The target, dynein axonemal light chain 1: MAKATTIKEALVKWEEKTGEKANDATAVKLYGQIPPIEKMDASLSNLVNCERLSLSTNCIEKIANLNGLKNLKILSLGRNNIKNLNGLEAVGDTLEELWISYNLIEKLKGIHVMKKLKVLYMSNNLVKEWGEFLKLADLPSLVDLVFVGNPLEEKYSADGNWIEEATKRLPKLKKLDGNPVIKQEEETEGES

The starting design, a 63-residue minibinder: MEEIFNQLGIKVYKISDKEFLVILSSGKTYYINKSKGYSLEIWNLIYDFLADYLPPEIFDKLQ

Predicted complex (target, then binder):
């Protein structure tokens, strides 16, 4: 039985491949490990200078051990087995982009702490209720959302209403599912 | 060549079983050849970008 690649092992391989020390790096990419990573272990906490961390295409179930990543701006967790957002609060003060598509997320409890979050890619999760979607409205900086492939989106897309219903609830969005959100602007009133 | 994905501002064309073309909404174009080792740019395209967009049946063809 093949054992999962640990974060520590992946970092050793990453350092050998790049010639950089992980603790000094601003970008650390541990995607697509073979065998896949299953746990975000404490070795992650040493990445104190990391601004971009990729763990996409692994078998992670729980977000953990992000407390030491005080400079993290972009977190990629796409194509894992993540069921909820617990653990993201550790980087809520800095994170600007969260890429978490193709996971198992049904509830967005905790998302409100992400005050700097501008980009959220969460296609193909399990969000089915407007009450959960509306939690995104509490995000003051969110402008770019990918949500296609969630049960909520699929239901309203079947009736041709998804774009209208989503943008009505998130009026600050500039981009939805890869497309610009078209806003009618008032005619110029004569001021610069 | 066969268009196998065209959503979310991303187009993917299959040229052969080992060759694909990815076109982004910006017009930026990537040629992918599985018979050759992937450059770091192509690995990052696949795992740091396309992983959040492509359905499994398309994504699996690229990895």
């Amino acid at each position: 039985m093949a054992k999962a690649t640990t974060i520590k092992e992946a970092l050793v391989k990453w350092e050998e491949k790049t010639g950089e020390k992980a603790n000094d790096a601003t970008a650390v990419k541990l995607y697509g490990q073979i065998p896949p990573i299953e746990k975000m272990d404490a070795s992650l906490s040493n990445l104190v200078n990391c601004e971009r961390l990729s763990l996409s295409t692994n078998c992670i179930e729980k977000i953990a051990n992000l407390n030491g990543l005080k400079n993290l701006k972009i977190l990629s967790l796409g194509r894992n087995n993540i069921k909820n957002l617990n653990g993201l609060e550790a980087v809520g003060d800095t994170l600007e982009e969260l890429w978490i598509s193709y996971n198992l997320i049904e509830k967005l409890k905790g998302i409100h702490v992400m005050k700097k979050l501008k980009v959220l890619y969460m296609s193909n999760n399990l969000v089915k209720e407007w009450g959960e979607f509306l939690k995104l409205a509490d995000l003051p900086s969110l402008v770019d959302l990918v949500f296609v492939g969630n049960p909520l989106e699929e239901k309203y897309s079947a009736d041709g209403n998804w774009i209208e219903e989503a943008t009505k609830r998130l009026p600050k969005l500039k981009k939805l599912d890869g497309n610009p959100v078209i806003k009618q602007e008032e005619e110029t009133e004569g001021e610069s | 060549m066969e268009e196998i994905f065209n959503q979310l501002g991303i187009k993917v064309y299959k040229i052969s079983d080992k060759e694909f073309l990815v076109i982004l909404s910006s017009g930026k174009t990537y040629y992918i050849n599985k018979s050759k080792g992937y450059s770091l740019e192509i690995w990052n395209l696949i795992y740091d970008f396309l992983a959040d967009y492509l359905p499994p049946e398309i994504f699996d063809k690229l990895q």

The site was a row of target strands and the loops beside them. The target's K29 and Y31 lay toward one end, and its Y121, V146 and V148 toward the other. Between them were target serines, including S54, S56, S76 and S101, along with the larger side chains of R52, R79, W99 and Y102.

The binder laid its first helix across this surface, with W43, N44, Y47 and D48 near the target's K29 and Y31, and A51, D52 and Y53 farther along. The binder's loop residues L8 and L54 also made contact, as did P56 and F59 in its second helix. All structures and binding effects described here were computed, not measured. Each variant was built from the best design so far, called the reference, and compared with it.

The first variant combined A51Y, in the binder's first helix, with L54D, in the loop after it, and scored below the starting design. A51 had rested against the target's R79, and the backbones of both binder residues had hydrogen-bonded to that arginine. The variant could not be placed reliably on the target. Crowding by the tyrosine and the charge of the aspartate were both possible causes.

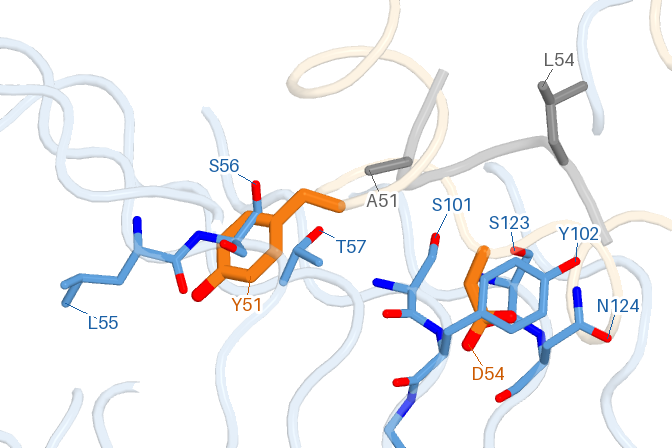
A51Y and L54D laid onto the reference pose near target S56, T57, S101 and Y102, with old side chains in gray, new ones in orange and target residues in blue. The close-ups each come from a single predicted structure, whose polar contacts are dashed; the description keeps to bonds found in a majority of the models.

Pairing A51F with the loop mutation P55W also gave a predicted loss. The binder's P55 had only grazed the target's R79 and Y102, and no dependable structure emerged to show the new contacts. A large ring may not have fitted where alanine met R79, or the loop may have needed the stiffness of proline.

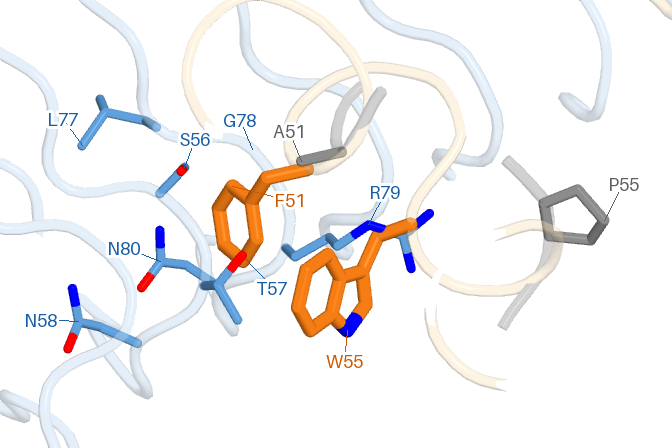
A51F and P55W overlaid on the reference pose, beside target T57, G78, R79 and N80.

With L8F and D48N, predicted binding was weaker. The binder's L8 had sat against target V148 and D177, while its D48 had formed a salt bridge with target K29 and a hydrogen bond with S54. Asparagine keeps the shape of aspartate but removes the charge, which was a plausible cost. The pose was uncertain, however, and the phenylalanine could have contributed.

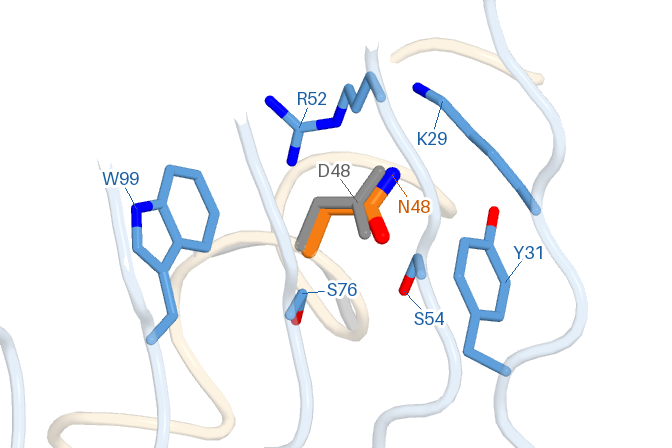
D48N laid onto the reference pose among target K29, Y31, R52 and S54.

Another pair at those positions, L8K and D48I, came out behind in the prediction. It put a charge where leucine had touched the target's hydrophobic V148, and a hydrocarbon where aspartate had paired with the target's K29. Either mismatch could have explained why the variant found no convincing placement.

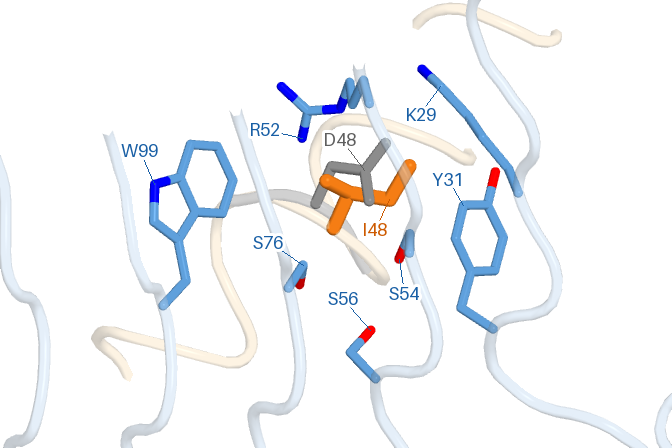
D48I overlaid on the reference pose, with target K29, R52, S54 and S76.

W43Y, in the first helix, together with P55K was predicted to be damaging. The binder's tryptophan had leaned on the target's Y31, whereas the proline had made little contact. The modelled complex was too uncertain to reveal what replaced these interactions. Both variants that removed P55 lost ground, but each carried another mutation, so the proline's role stayed unresolved.

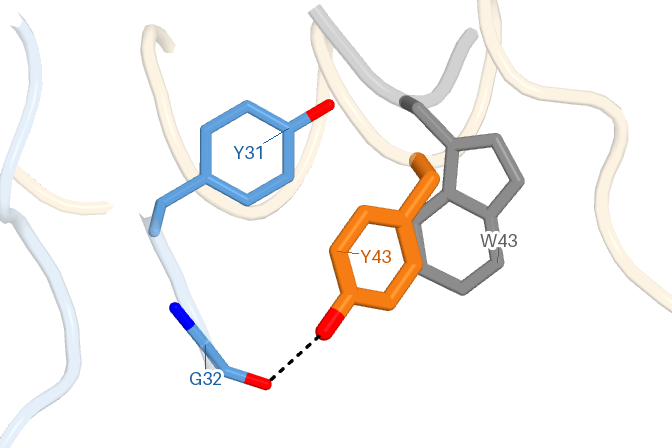
W43Y next to target Y31 and G32.

The helix mutations N44D and D52Q brought a large predicted gain. The binder's N44 had touched target K29 and hydrogen-bonded to Y31. D44 kept these contacts and added a salt bridge to K29, plus packing and a backbone hydrogen bond with Y31. The binder's Q52 retained the backbone-mediated bonds to target S101 and S123, gave up a side-chain bond to S101, and reached target S56 and Y121.

The neighbors adjusted too. Binder D48 lost its salt bridge to target K29 and gained a hydrogen bond to S76, binder F49 met target W99, and the backbone of binder Y47 switched from target S56 to T57. One reading was that D44 took over the lysine while the longer, neutral glutamine better suited the serine-rich center, though neither mutation was tested alone. Both were carried forward in the new reference.

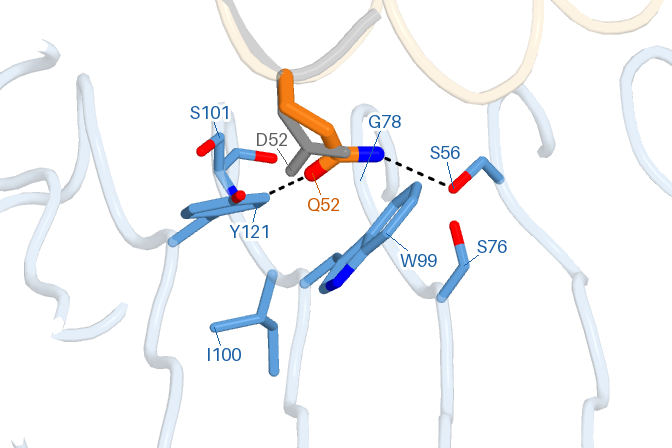
D52Q surrounded by target S56, W99, S101 and Y121.

D48E with A51D scored below this reference. The binder's D48 had a salt bridge to target R52 and hydrogen bonds to S54, S56 and S76. The longer glutamate paired with both K29 and R52 but lost the serines. Binder D51 picked up a hydrogen bond to target S56 while Q52 lost its own, and binder F49 left target W99. The added salt bridge apparently did not repay these disruptions.

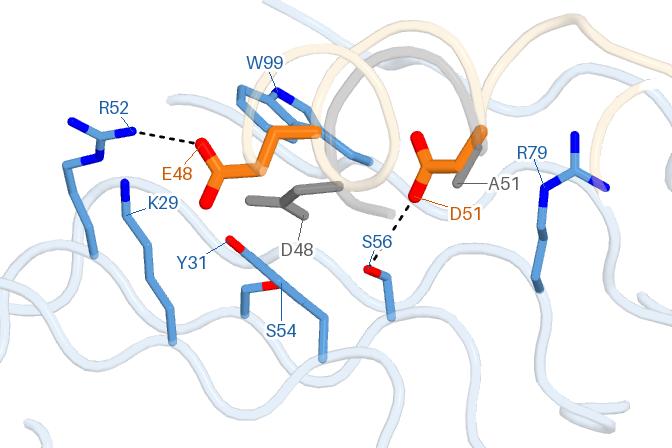
D48E and A51D with target K29, R52, S56 and R79.

W43K and Y47Q, a helical turn apart, were predicted to be advantageous. Both aromatic residues had lain against the target's Y31, and both replacements still did, with Q47 also keeping the backbone hydrogen bond to target T57. K43 even came near the like charge of target K17, so the contacts did not explain the gain. They did suggest that long polar side chains could cover Y31 adequately. This variant became the reference.

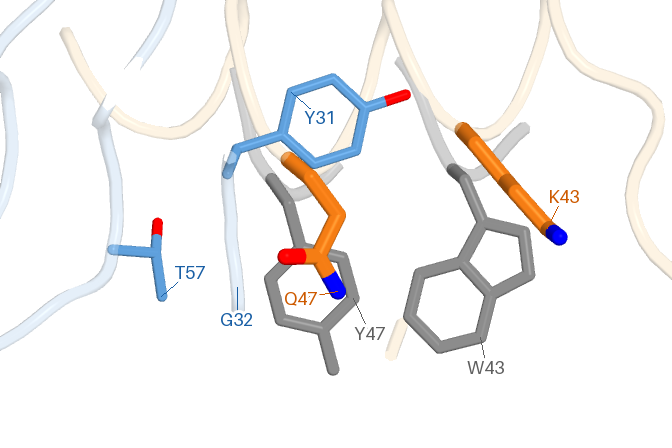
W43K and Y47Q beside target Y31, G32 and T57.

Predicted binding was much weaker with D44A and Q52I. Alanine removed the carboxylate that had engaged target K29 and Y31, and isoleucine removed the amide that in this reference hydrogen-bonded to target S56 and S76. No reliable pose remained. The result supported the value of polar groups at this pair of positions without showing which mattered more.

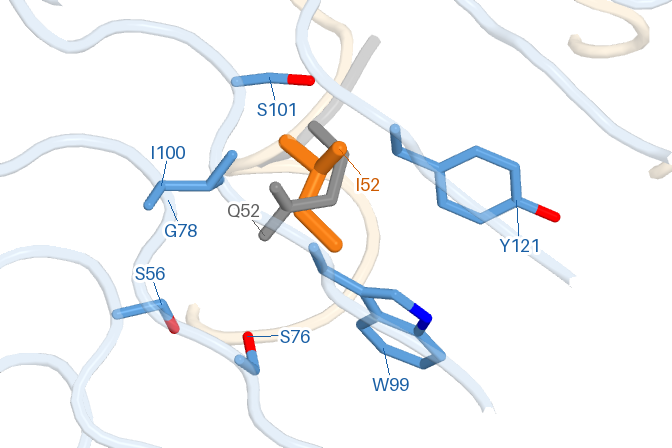
Q52I among target S56, S76, W99 and S101.

D48E on its own produced a large predicted loss. Glutamate again formed salt bridges with target K29 and R52, and again gave up the hydrogen bonds to S54 and S76, this time along with the contact to W99. Nearby, binder D44 lost its packing and backbone bond to target Y31. Because the charge was unchanged, the likely problem was length: an extra methylene carried the carboxylate away from the serines.

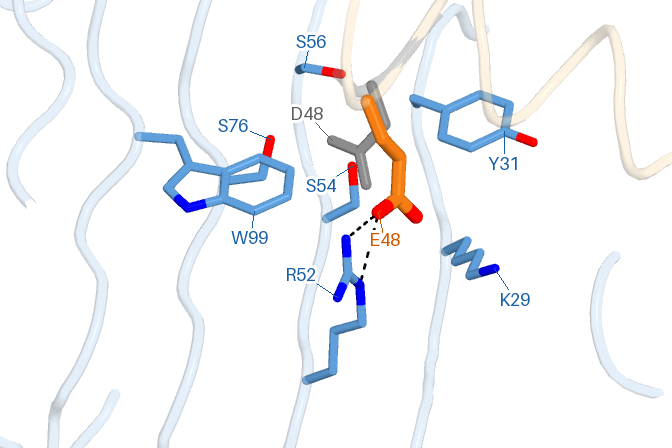
D48E with target K29, R52, S54, S76 and W99.

D48L scored far below the reference. Leucine branches much as aspartate does, but it cannot accept hydrogen bonds from the target's S54 and S76 or complement the nearby R52. The prediction did not settle on a bound arrangement, which suggested that hydrophobic contact with target Y31 and W99 was no substitute.

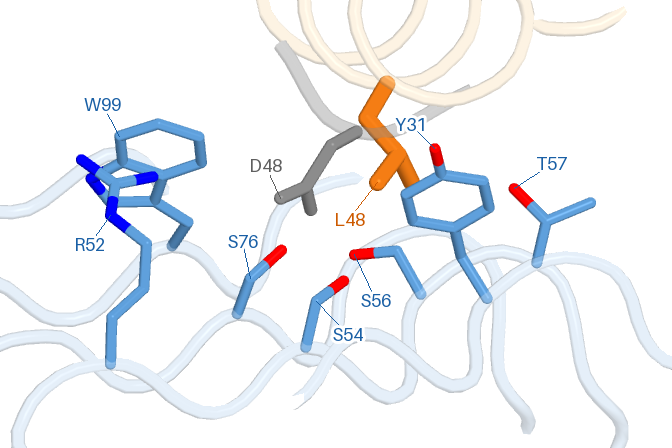
D48L laid onto the reference pose near target Y31, S54, S76 and W99.

Combining D48V with F59G, in the second helix, was predicted to be highly damaging. Valine offered nothing to the target serines that D48 had bonded, and glycine removed a ring that had rested on target R79. Glycine also tends to destabilize helices. With no trustworthy structure and two simultaneous changes, the share due to F59G was unknown.

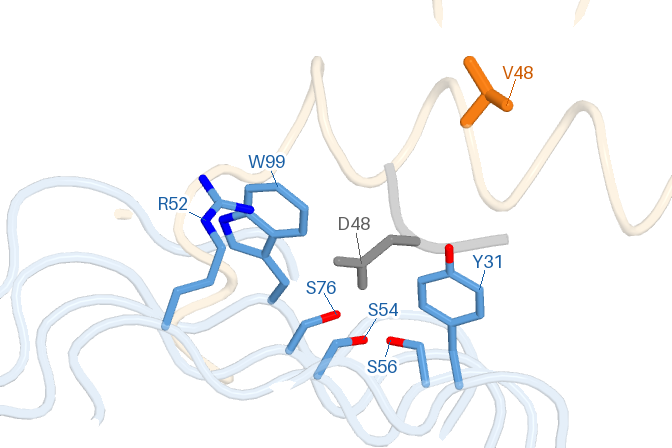
D48V overlaid on the reference pose, beside target R52, S54 and S76.

L8F with L50H came out far behind in the prediction. The binder's L8 had contacted target V148 and D177, while L50, in the first helix, had only brushed R79. The variant's placement was unreliable, and the old contacts offered little explanation. Phenylalanine may have been too bulky, or histidine may have disturbed the binder's own packing.

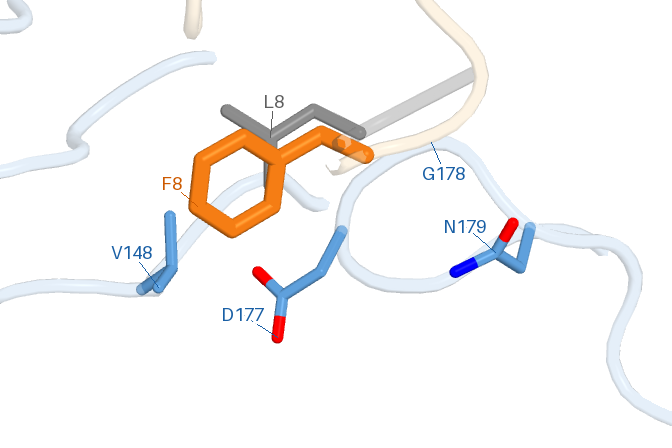
L8F laid onto the reference pose against target V148, D177 and G178.

The single mutation L54D made predicted binding much weaker. This binder loop residue had hydrogen-bonded to target R79 and Y102 through its backbone, which aspartate could in principle also do, yet the variant had no well-defined pose. The leucine side chain may have held the loop in shape, a job poorly suited to a small charged residue. This mutation could also have accounted for the loss in the first variant, leaving A51Y unjudged.

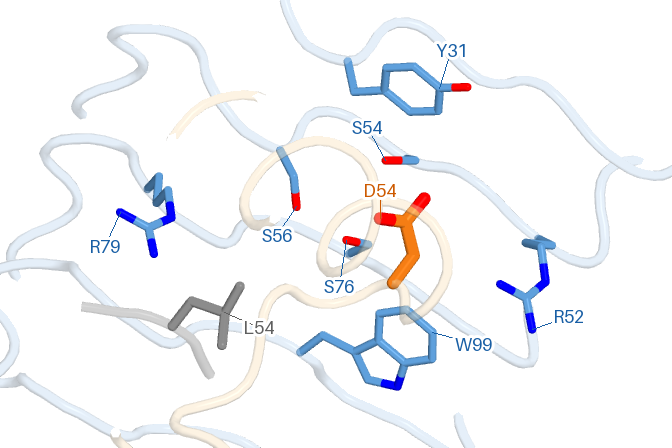
L54D overlaid on the reference pose, with target S56, R79 and W99.

A large predicted loss followed from Q52F. The binder's glutamine had fitted against target W99, S101 and Y121 while hydrogen-bonding to S56, S76 and the backbone of S101. A phenyl ring could make none of those side-chain bonds, and the complex could no longer be modelled with confidence. Despite its aromatic neighbors, the position seemed to need a slender polar residue.

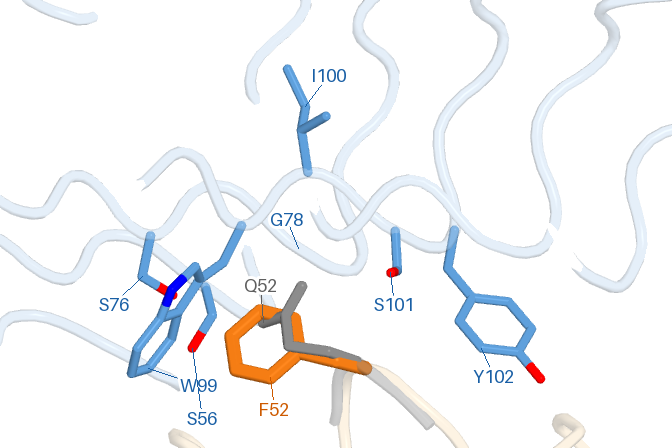
Q52F among target S56, S76, W99 and S101.

Y53F, at the end of the first helix, scored above the reference. The binder's tyrosine had packed against target Y121 and V146 and hydrogen-bonded to Y121. Phenylalanine kept the packing without the bond. Perhaps the hydroxyl had cost more to pull out of water than its hydrogen bond returned on this hydrophobic patch. The mutation was kept in the new reference.

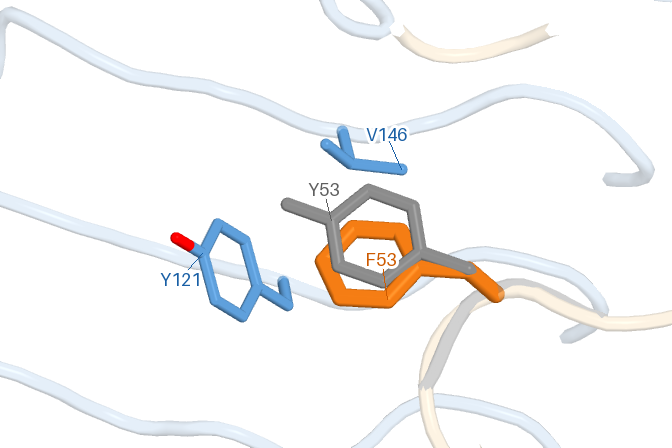
Y53F against target Y121 and V146.

D48N, made alone on that background, was predicted to be strongly damaging. The binder's aspartate had combined a salt bridge to target R52 with hydrogen bonds to S54 and S76. Asparagine is nearly the same size, but it is neutral and replaces an acceptor oxygen with a donor group. It yielded no credible pose, which implied that the carboxylate itself mattered here as well as its reach.

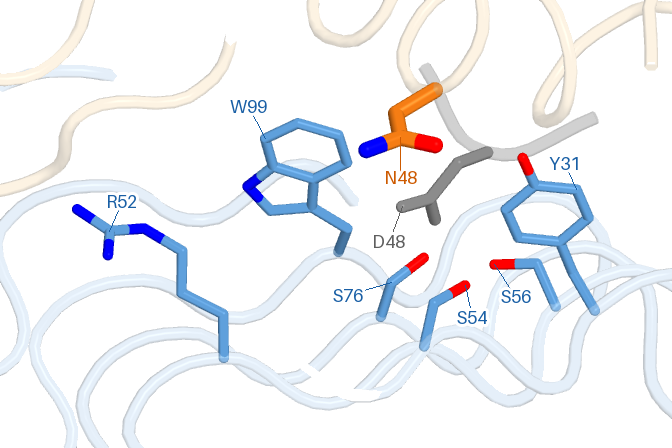
D48N with target R52, S54, S76 and W99.

The best design overall carried W43K, N44D, Y47Q, D52Q and Y53F. It came out far ahead of the start in the prediction, and its interface was modelled with confidence.

Its sequence: MEEIFNQLGIKVYKISDKEFLVILSSGKTYYINKSKGYSLEIKDLIQDFLAQFLPPEIFDKLQ

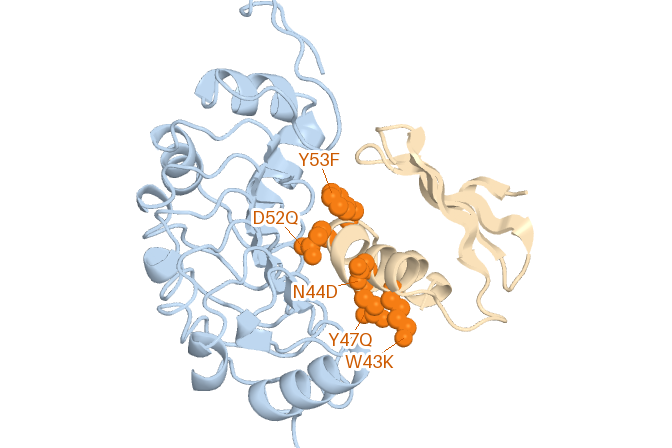
The whole final complex, with the target in pale blue, the binder in pale orange and the side chains that differ from the start as orange spheres.

Against this target, the predictions favored a helix with a closely fitted polar center. The clearest preference was for aspartate at binder position 48, facing target R52, S54 and S76, where longer, neutral and hydrophobic replacements all fell behind. They also favored aspartate at binder position 44, beside target K29 and Y31, together with glutamine at 52, reaching target S56 and the backbone of S101.

Around that center, the predictions preferred phenylalanine to tyrosine at binder position 53, against target Y121 and V146, and lysine and glutamine to the aromatic pair at 43 and 47. They favored keeping binder L54, whose backbone met target R79 and Y102. The binder's L8, L50, A51, P55 and F59 were changed only in pairs, so the case for keeping them was weaker. The changes to avoid, by these predictions, were replacing D48, putting a hydrophobic side chain at 52 and placing an aspartate at 54.